# Designing a nanobody against a DUF1905 domain-containing protein

This site on a DUF1905 domain-containing protein poses a mixed chemical problem. A strand offers backbone groups for hydrogen bonding, set among hydrophobic and positively charged side chains, while a neighbouring patch combines a tryptophan with negatively charged aspartates. A binder has to cover the nonpolar surface and accommodate both kinds of charge without leaving buried polar groups unpaired.

Target sequence: MAQKIIAKIRTKLQIGTGKGAWTYIVWDGVADAFGTRQPVKVRGKIDGQLFENSFLPVKDGTHLLGVNAKTRKAIKKEAGDEVSVEIYERI

Starting nanobody: QLQLVESGGGLVQAGGSLRLSCTASGFSRTAGWFRQGPGKEREFVASIIVRSGSTYYADSVKGRFTISRDNAKNTLYLQMNSLKSEDTAVYYCATSKIYYTTRILEEDVKYWGKGTRVTVSS

Computed backbone of the complex, before any changes:
């Protein structure tokens, strides 16, 4: 089944500081693309690897999307590496 | 039925400047410019995220060209400075519903205008 692509993003994987640190990407276009500053659950691909997760809002008006260890192992990348992300319609 | 009309092309000496305009019935999330030089494939030049104004440039034009837009007039601009003979091309404006943080992919452009010709003489 074909998925409608709404965004093609190139960005670096980042990792947070402090306890509970996690790997994520940052995207400032969620509000423009989806019309909300609330969490947005999406399907997409990161370096061709399928994922499903939520963009979570932060105070500066951007959103963070977690990239779990299974996905990072599959694409052989870690924080600091650039990834290519395709975002499909929200779910 | 998207209509794109480019204008502003012409003959200019190397080192000179031109400003191209593109009037559209509407721009989607990303708008930009491509060009096709004699005997070459069409190549990406510059893009802008319509809503935020964020821009992206091909390396060959970075620092010399500036993309901008006027939402009130539904018009996209390309200011071309320090022109070189290699900038000789037909210039096309384009738009895509896809949000791009980098170059617009030609495969995602469905409609092309007739283009506007830029000739840079020595």
């Amino acid at each position: 089944m074909a998925q409608k692509i709404i965004a093609k993003i190139r960005t670096k994987l980042q990792i947070g500081t402090g306890k509970g640190a996690w790997t994520y990407i940052v995207w400032d276009g969620v509000a423009d693309a989806f019309g909300t500053r609330q969490p947005v659950k999406v399907r997409g691909k990161i370096d061709g690897q399928l994922f499903e997760n939520s963009f979570l809002p932060v105070k500066d008006g951007t959103h963070l999307l977690g990239v779990n260890a299974k996905t990072r192992k599959a694409i052989k990348k870690e924080a600091g590496d650039e990834v290519s992300v395709e975002i499909y319609e929200r779910i | 039925q998207l209509q794109l009309v480019e204008s502003g092309g012409g003959l200019v000496q190397a080192g000179g400047s031109l400003r191209l305009s593109c009037t559209a019935s509407g721009f989607s999330r990303t708008a930009g410019w491509f060009r096709q030089g004699p005997g070459k494939e069409r190549e990406f030049v510059a893009s802008i995220i319509v809503r935020s104004g964020s821009t992206y440039y091909a390396d060959s034009v970075k620092g010399r060209f500036t993309i901008s837009r006027d939402n009130a007039k539904n018009t996209l601009y390309l200011q071309m400075n320090s022109l070189k003979s290699e900038d000789t091309a037909v210039y096309y404006c384009a738009t895509s519903k896809i949000y791009y943080t980098t170059r617009i992919l030609e495969e995602d452009v469905k409609y092309w205008g007739k283009g506007t010709r830029v000739t840079v003489s020595s």

Nothing here is measured in a lab: all structures and outcomes are computed predictions. Residues are numbered sequentially along each chain, without an antibody numbering scheme.

In the starting model, binder Y99 and T101, in CDR3, pair backbone to backbone with the target strand at I6 and K8. Binder I98 lies against the same strand, and binder E107 and D108 form salt bridges with target K8. From CDR2, binder R51 forms a salt bridge with target D32. Every substitution below is in the nanobody, and each design is built from and compared with the parent, meaning the best design so far.

Design 1. T102K/D108R ranks worse than the starting nanobody. In the parent, binder T102 rests against target R10 and binder D108 pairs with target K8; the variant cannot be placed reliably. Putting positive charges beside a positive strand probably causes repulsion as well as costing a salt bridge, although the effects of the two substitutions cannot be separated.

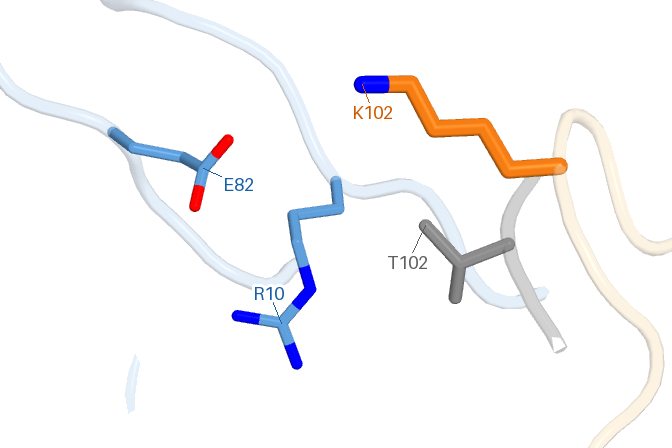
T102K near target R10 and E82, with the old side chain in gray, the new one in orange and target residues in blue. Each close-up shows one of several predicted models, with close polar atoms joined by dashes; only those that persist from model to model count as bonds in the text.

Design 2. R51Y/T102Y ranks far better and becomes the parent. Binder Y51 gives up the arginine's salt bridge to target D32, but hydrogen bonds to target W27 and D28 and lies across D28, G29 and D32. Binder Y102 reaches target K8 as well as R10, and binder Y99 gains contact with target D32. Tyrosine plausibly suits these mixed surfaces because it offers a broad ring and a polar hydroxyl, but the gain here belongs to the pair.

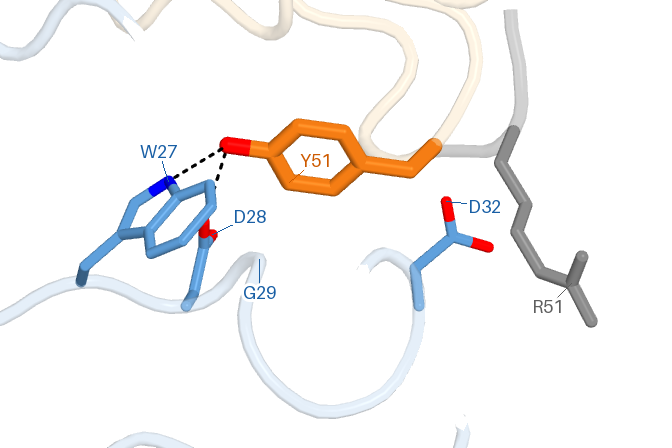
R51Y beside target W27, D28, G29 and D32.

Design 3. T101V is predicted to be strongly deleterious. Binder T101 pairs with the backbone of target K8, touches target I9 and hydrogen bonds to the backbone of target R10. With valine, no dependable complex emerges. Valine has nearly the same shape but carries a methyl in place of the hydroxyl, which suggests that the hydroxyl is what matters.

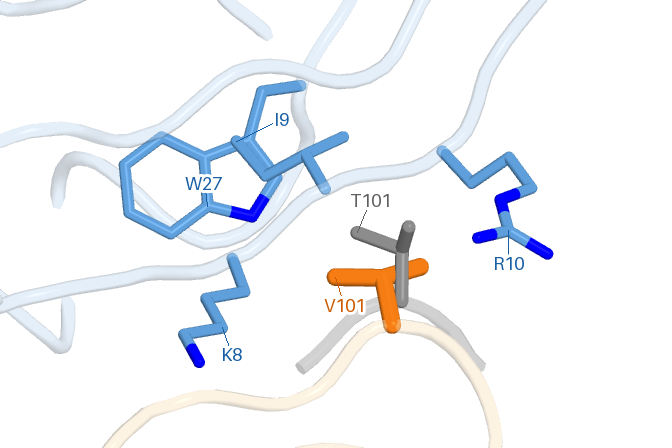
T101V with target K8, I9, R10 and W27.

Design 4. Y102L/E107T ranks far worse. The parent's Y102 lies against target K8 and R10, whereas its E107 no longer holds a stable contact. The variant's placement is uncertain. Losing the ring against those long cationic side chains is a plausible cause, but the lost negative charge could also contribute.

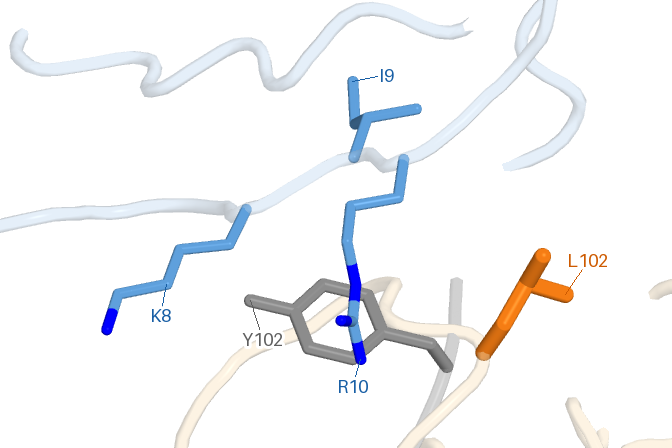
Y102L next to target K8, I9 and R10.

Design 5. With E107W, the design ranks worse. The glutamate has no lasting partner on the target, and the tryptophan only grazes target K8, while binder Y99 gains a hydrogen bond to the backbone of target A33. These contacts do not explain the decline. Perhaps a negative charge near the basic strand helps even without direct pairing.

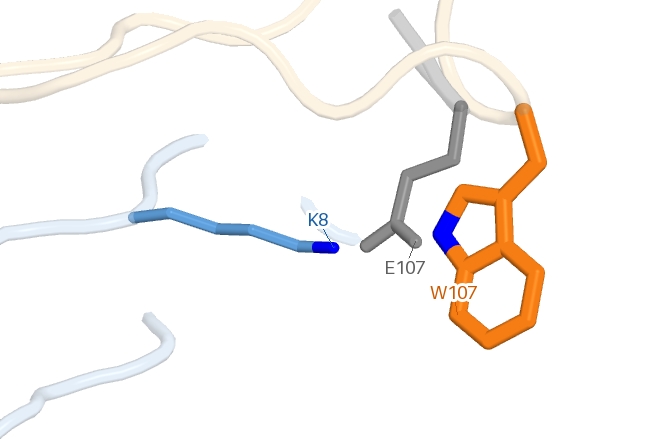
E107W and target K8.

Design 6. K97Y/L105V is predicted to be deleterious. Binder position 97 only brushes target I6 with either residue, and V105 loses the leucine's faint contact with target K8. The larger changes lie elsewhere: binder Y51 loses its contacts with target D28 and G29, binder Y99 picks up those residues, and binder R29 forms a salt bridge with target D32. This rearrangement may be a poor trade, though neither substitution can be singled out.

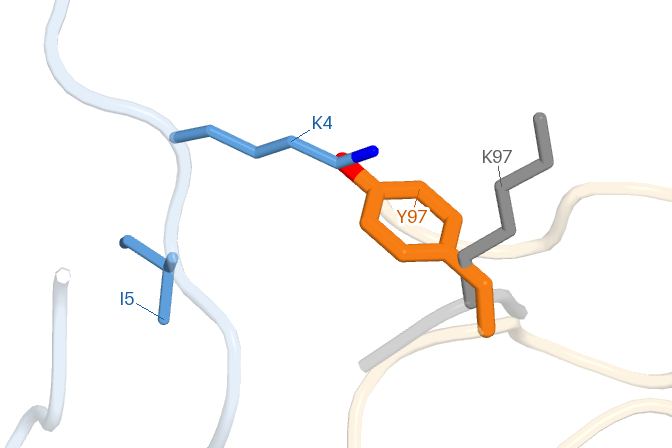
K97Y near target K4 and I5.

Design 7. Y51Q/T101D ranks far worse. The parent's Y51 covers the patch around target D28, and its T101 bonds to the target strand; the variant finds no convincing arrangement. Glutamine lacks the ring, and a charged aspartate cannot donate a side-chain hydrogen bond as threonine can. Either change, or both, could be responsible.

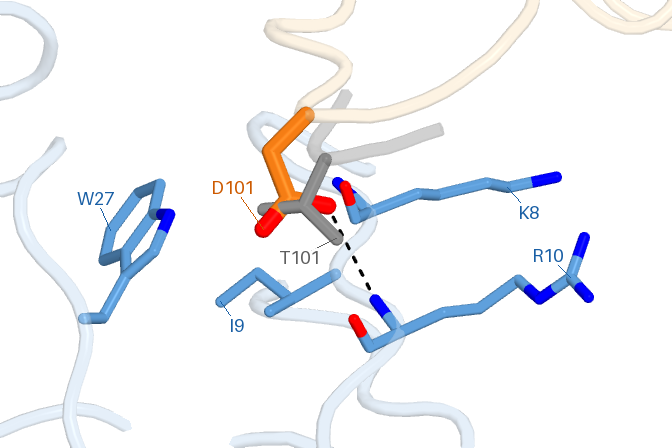
T101D with target K8, I9, R10 and W27.

Design 8. D108N is predicted to be strongly deleterious. Binder D108 forms a salt bridge with target K8, and with asparagine the complex is no longer modelled with confidence. Because asparagine keeps the size and removes the charge, the result points to the charge pair as an anchor.

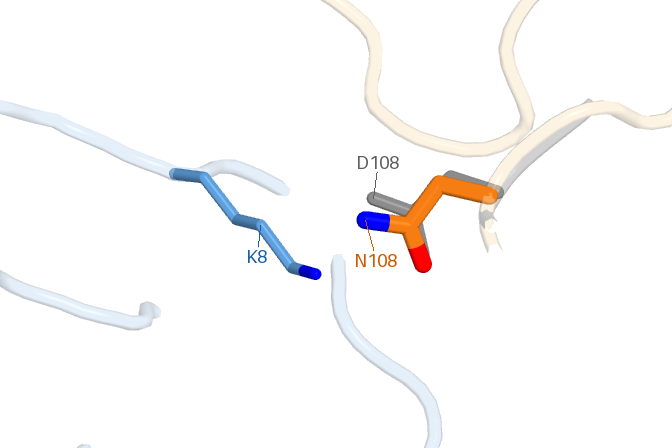
D108N beside target K8, with the variant laid onto the parent's pose.

Design 9. Y99W ranks far worse. Binder Y99 links both parts of the site: its backbone pairs with target I6 and K8, its side chain nestles among target I6, A7, W27, D32 and A33, and it hydrogen bonds to target D32. The tryptophan variant has no reliable placement. Its larger ring system may not fit, and it lacks the hydroxyl.

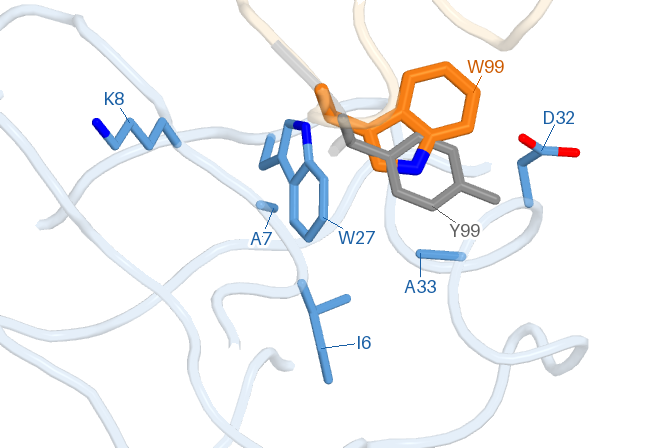
Y99W among target I6, A7, K8, W27, D32 and A33.

Design 10. Y100I is predicted to be beneficial and is carried forward. Both residues lie against target K8, so the visible gains are elsewhere: binder Y51 adds a hydrogen bond to the backbone of target D28, and binder Y99 to that of target A33. Isoleucine is β-branched and favors extended backbones, so it may help the loop settle against the strand.

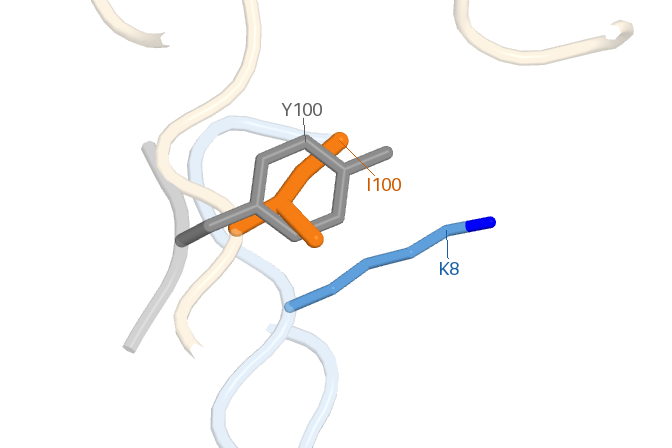
Y100I next to target K8.

Design 11. S52N ranks better, giving a new parent. Binder S52 has no persistent target contact, whereas N52 hydrogen bonds to target D28. Meanwhile binder Y51 loses its bond to that residue's backbone, and binder I100 eases away from target K8. The longer amide side chain apparently reaches a partner that serine cannot, outweighing those losses.

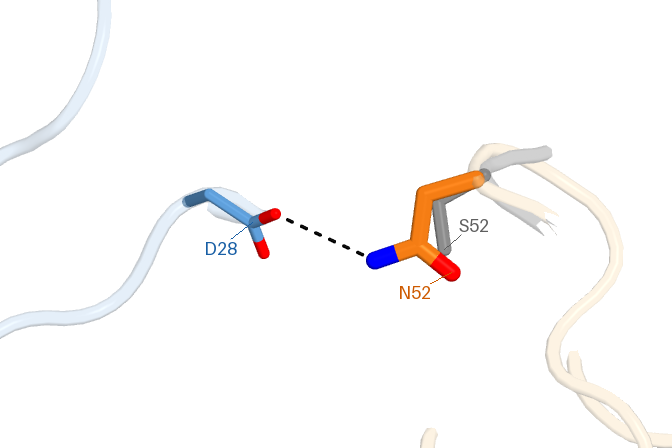
S52N and target D28.

Design 12. T101S is predicted to be neutral, so the parent keeps threonine. Serine preserves the backbone pairing with target K8, the contact with target I9 and the hydrogen bond to the backbone of target R10, although binder D108 loses some close contact with target K8. Set beside T101V, this suggests that the hydroxyl is needed and the methyl is dispensable.

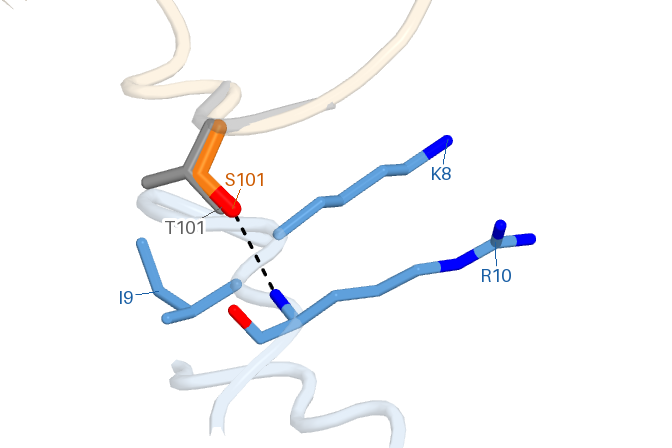
T101S with target K8, I9 and R10.

Design 13. K97N ranks about level with the parent and is not kept. Lysine and asparagine both merely skim target I6, and binder I98 loses its contact with that residue at no evident cost. A side chain at the margin of an interface can often change with little consequence.

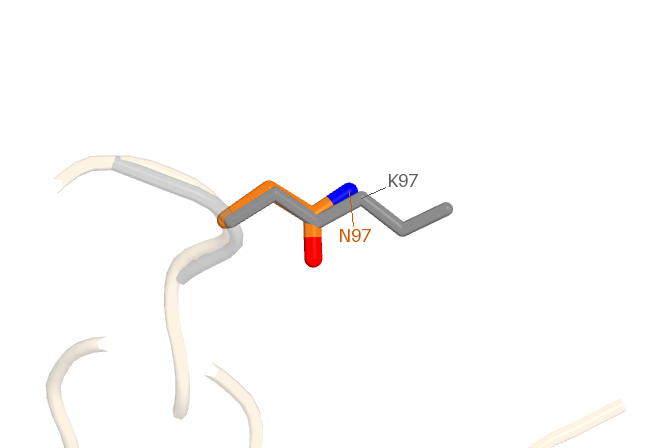
K97N, with no target residue close enough to be drawn.

Design 14. Y51R, a return to the starting residue, ranks worse. Arginine forms a salt bridge with target D28 and bonds to its backbone, but gives up the tyrosine's coverage of target D28, G29 and D32. Binder Y99 loses contacts with target D32 and A33 while gaining a bond to target D28, and binder R29 moves onto target D32 and A33. This single substitution supports a contribution from Y51 itself: a well-fitted ring seems to serve this acidic patch better than an opposite charge.

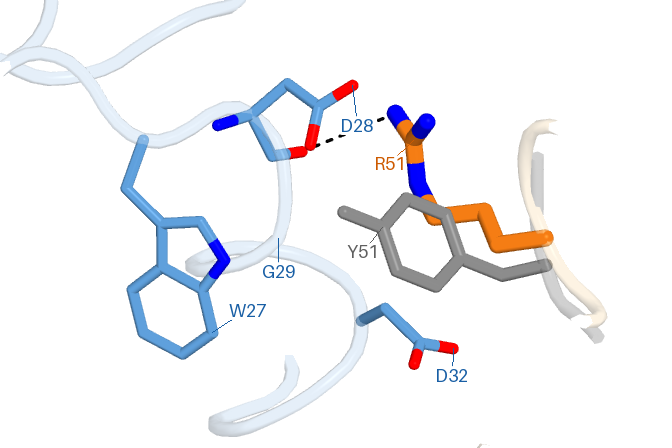
Y51R beside target W27, D28, G29 and D32.

Design 15. Another reversion, I100Y, is predicted to be strongly deleterious. Binder I100 makes only glancing contact with target K8, and the tyrosine variant cannot be placed with confidence, so contacts do not explain the size of the drop. Tyrosine is tolerated here in design 2, which differs only in having S52, so its effect appears to depend on the surrounding sequence.

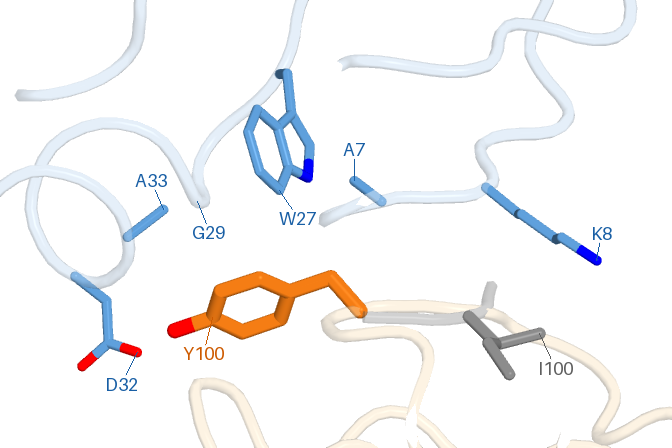
I100Y laid onto the parent's pose, with target A7, K8, W27, G29, D32 and A33.

Design 16. Y99V ranks worse. Valine retains backbone pairing with target K8, but loses the pairing with target I6 and all of the tyrosine's contacts with target A7, W27, D32 and A33. Binder R29 gains bonds to target D32, and binder I100 closes on target K8, apparently without making up the difference. Valine is probably too short to span the site.

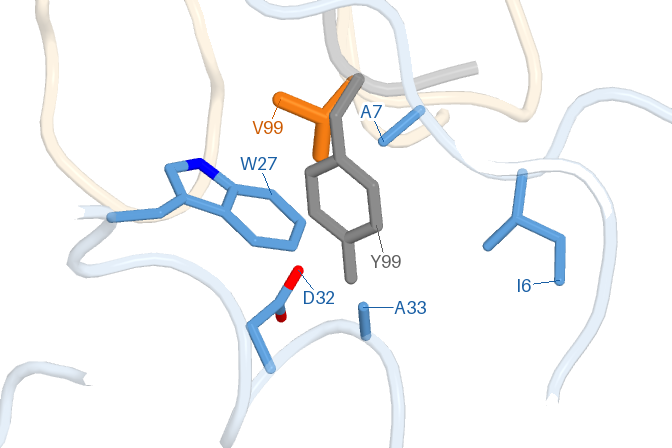
Y99V among target I6, A7, W27, D32 and A33.

The best design overall is design 11, which carries R51Y/S52N/Y100I/T102Y. It ranks far better than the starting nanobody, and its interface is predicted with confidence.

Final sequence: QLQLVESGGGLVQAGGSLRLSCTASGFSRTAGWFRQGPGKEREFVASIIVYNGSTYYADSVKGRFTISRDNAKNTLYLQMNSLKSEDTAVYYCATSKIYITYRILEEDVKYWGKGTRVTVSS

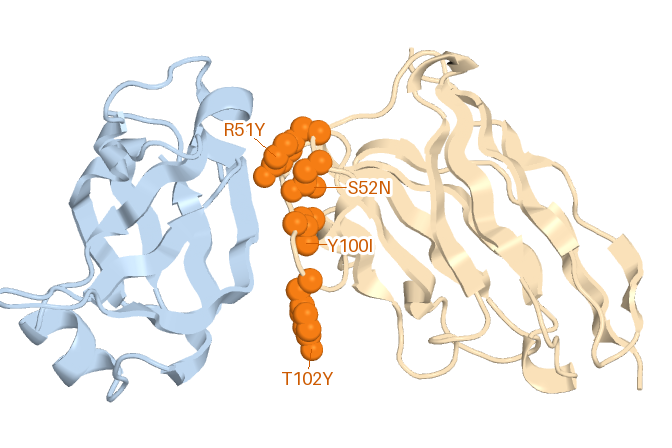
The whole final complex, with the target in pale blue, the binder in pale orange and the side chains that differ from the start as orange spheres.

The predictions favor a binder whose CDR3 pairs with the target strand through the backbones of positions 99 and 101. Binder position 99 does best with tyrosine, which reaches across to target W27, D32 and A33, and position 101 with a small hydroxyl side chain, either threonine or serine. Around this core, binder I98 covers target I5 to A7, isoleucine is preferred to tyrosine at binder position 100, binder Y102 lies against and hydrogen bonds to target R10, and binder D108 supplies a negative charge for target K8. At the acidic patch, the favored pair is binder Y51 for broad contact and N52 for a hydrogen bond to target D28.

The predictions disfavor a bulkier or much smaller residue at binder position 99, loss of the hydroxyl at 101, loss of the charge at 108, arginine at 51 and tryptophan at 107. Adding positive charge opposite target K8 and R10 also looks unfavorable, although that evidence comes from a paired substitution.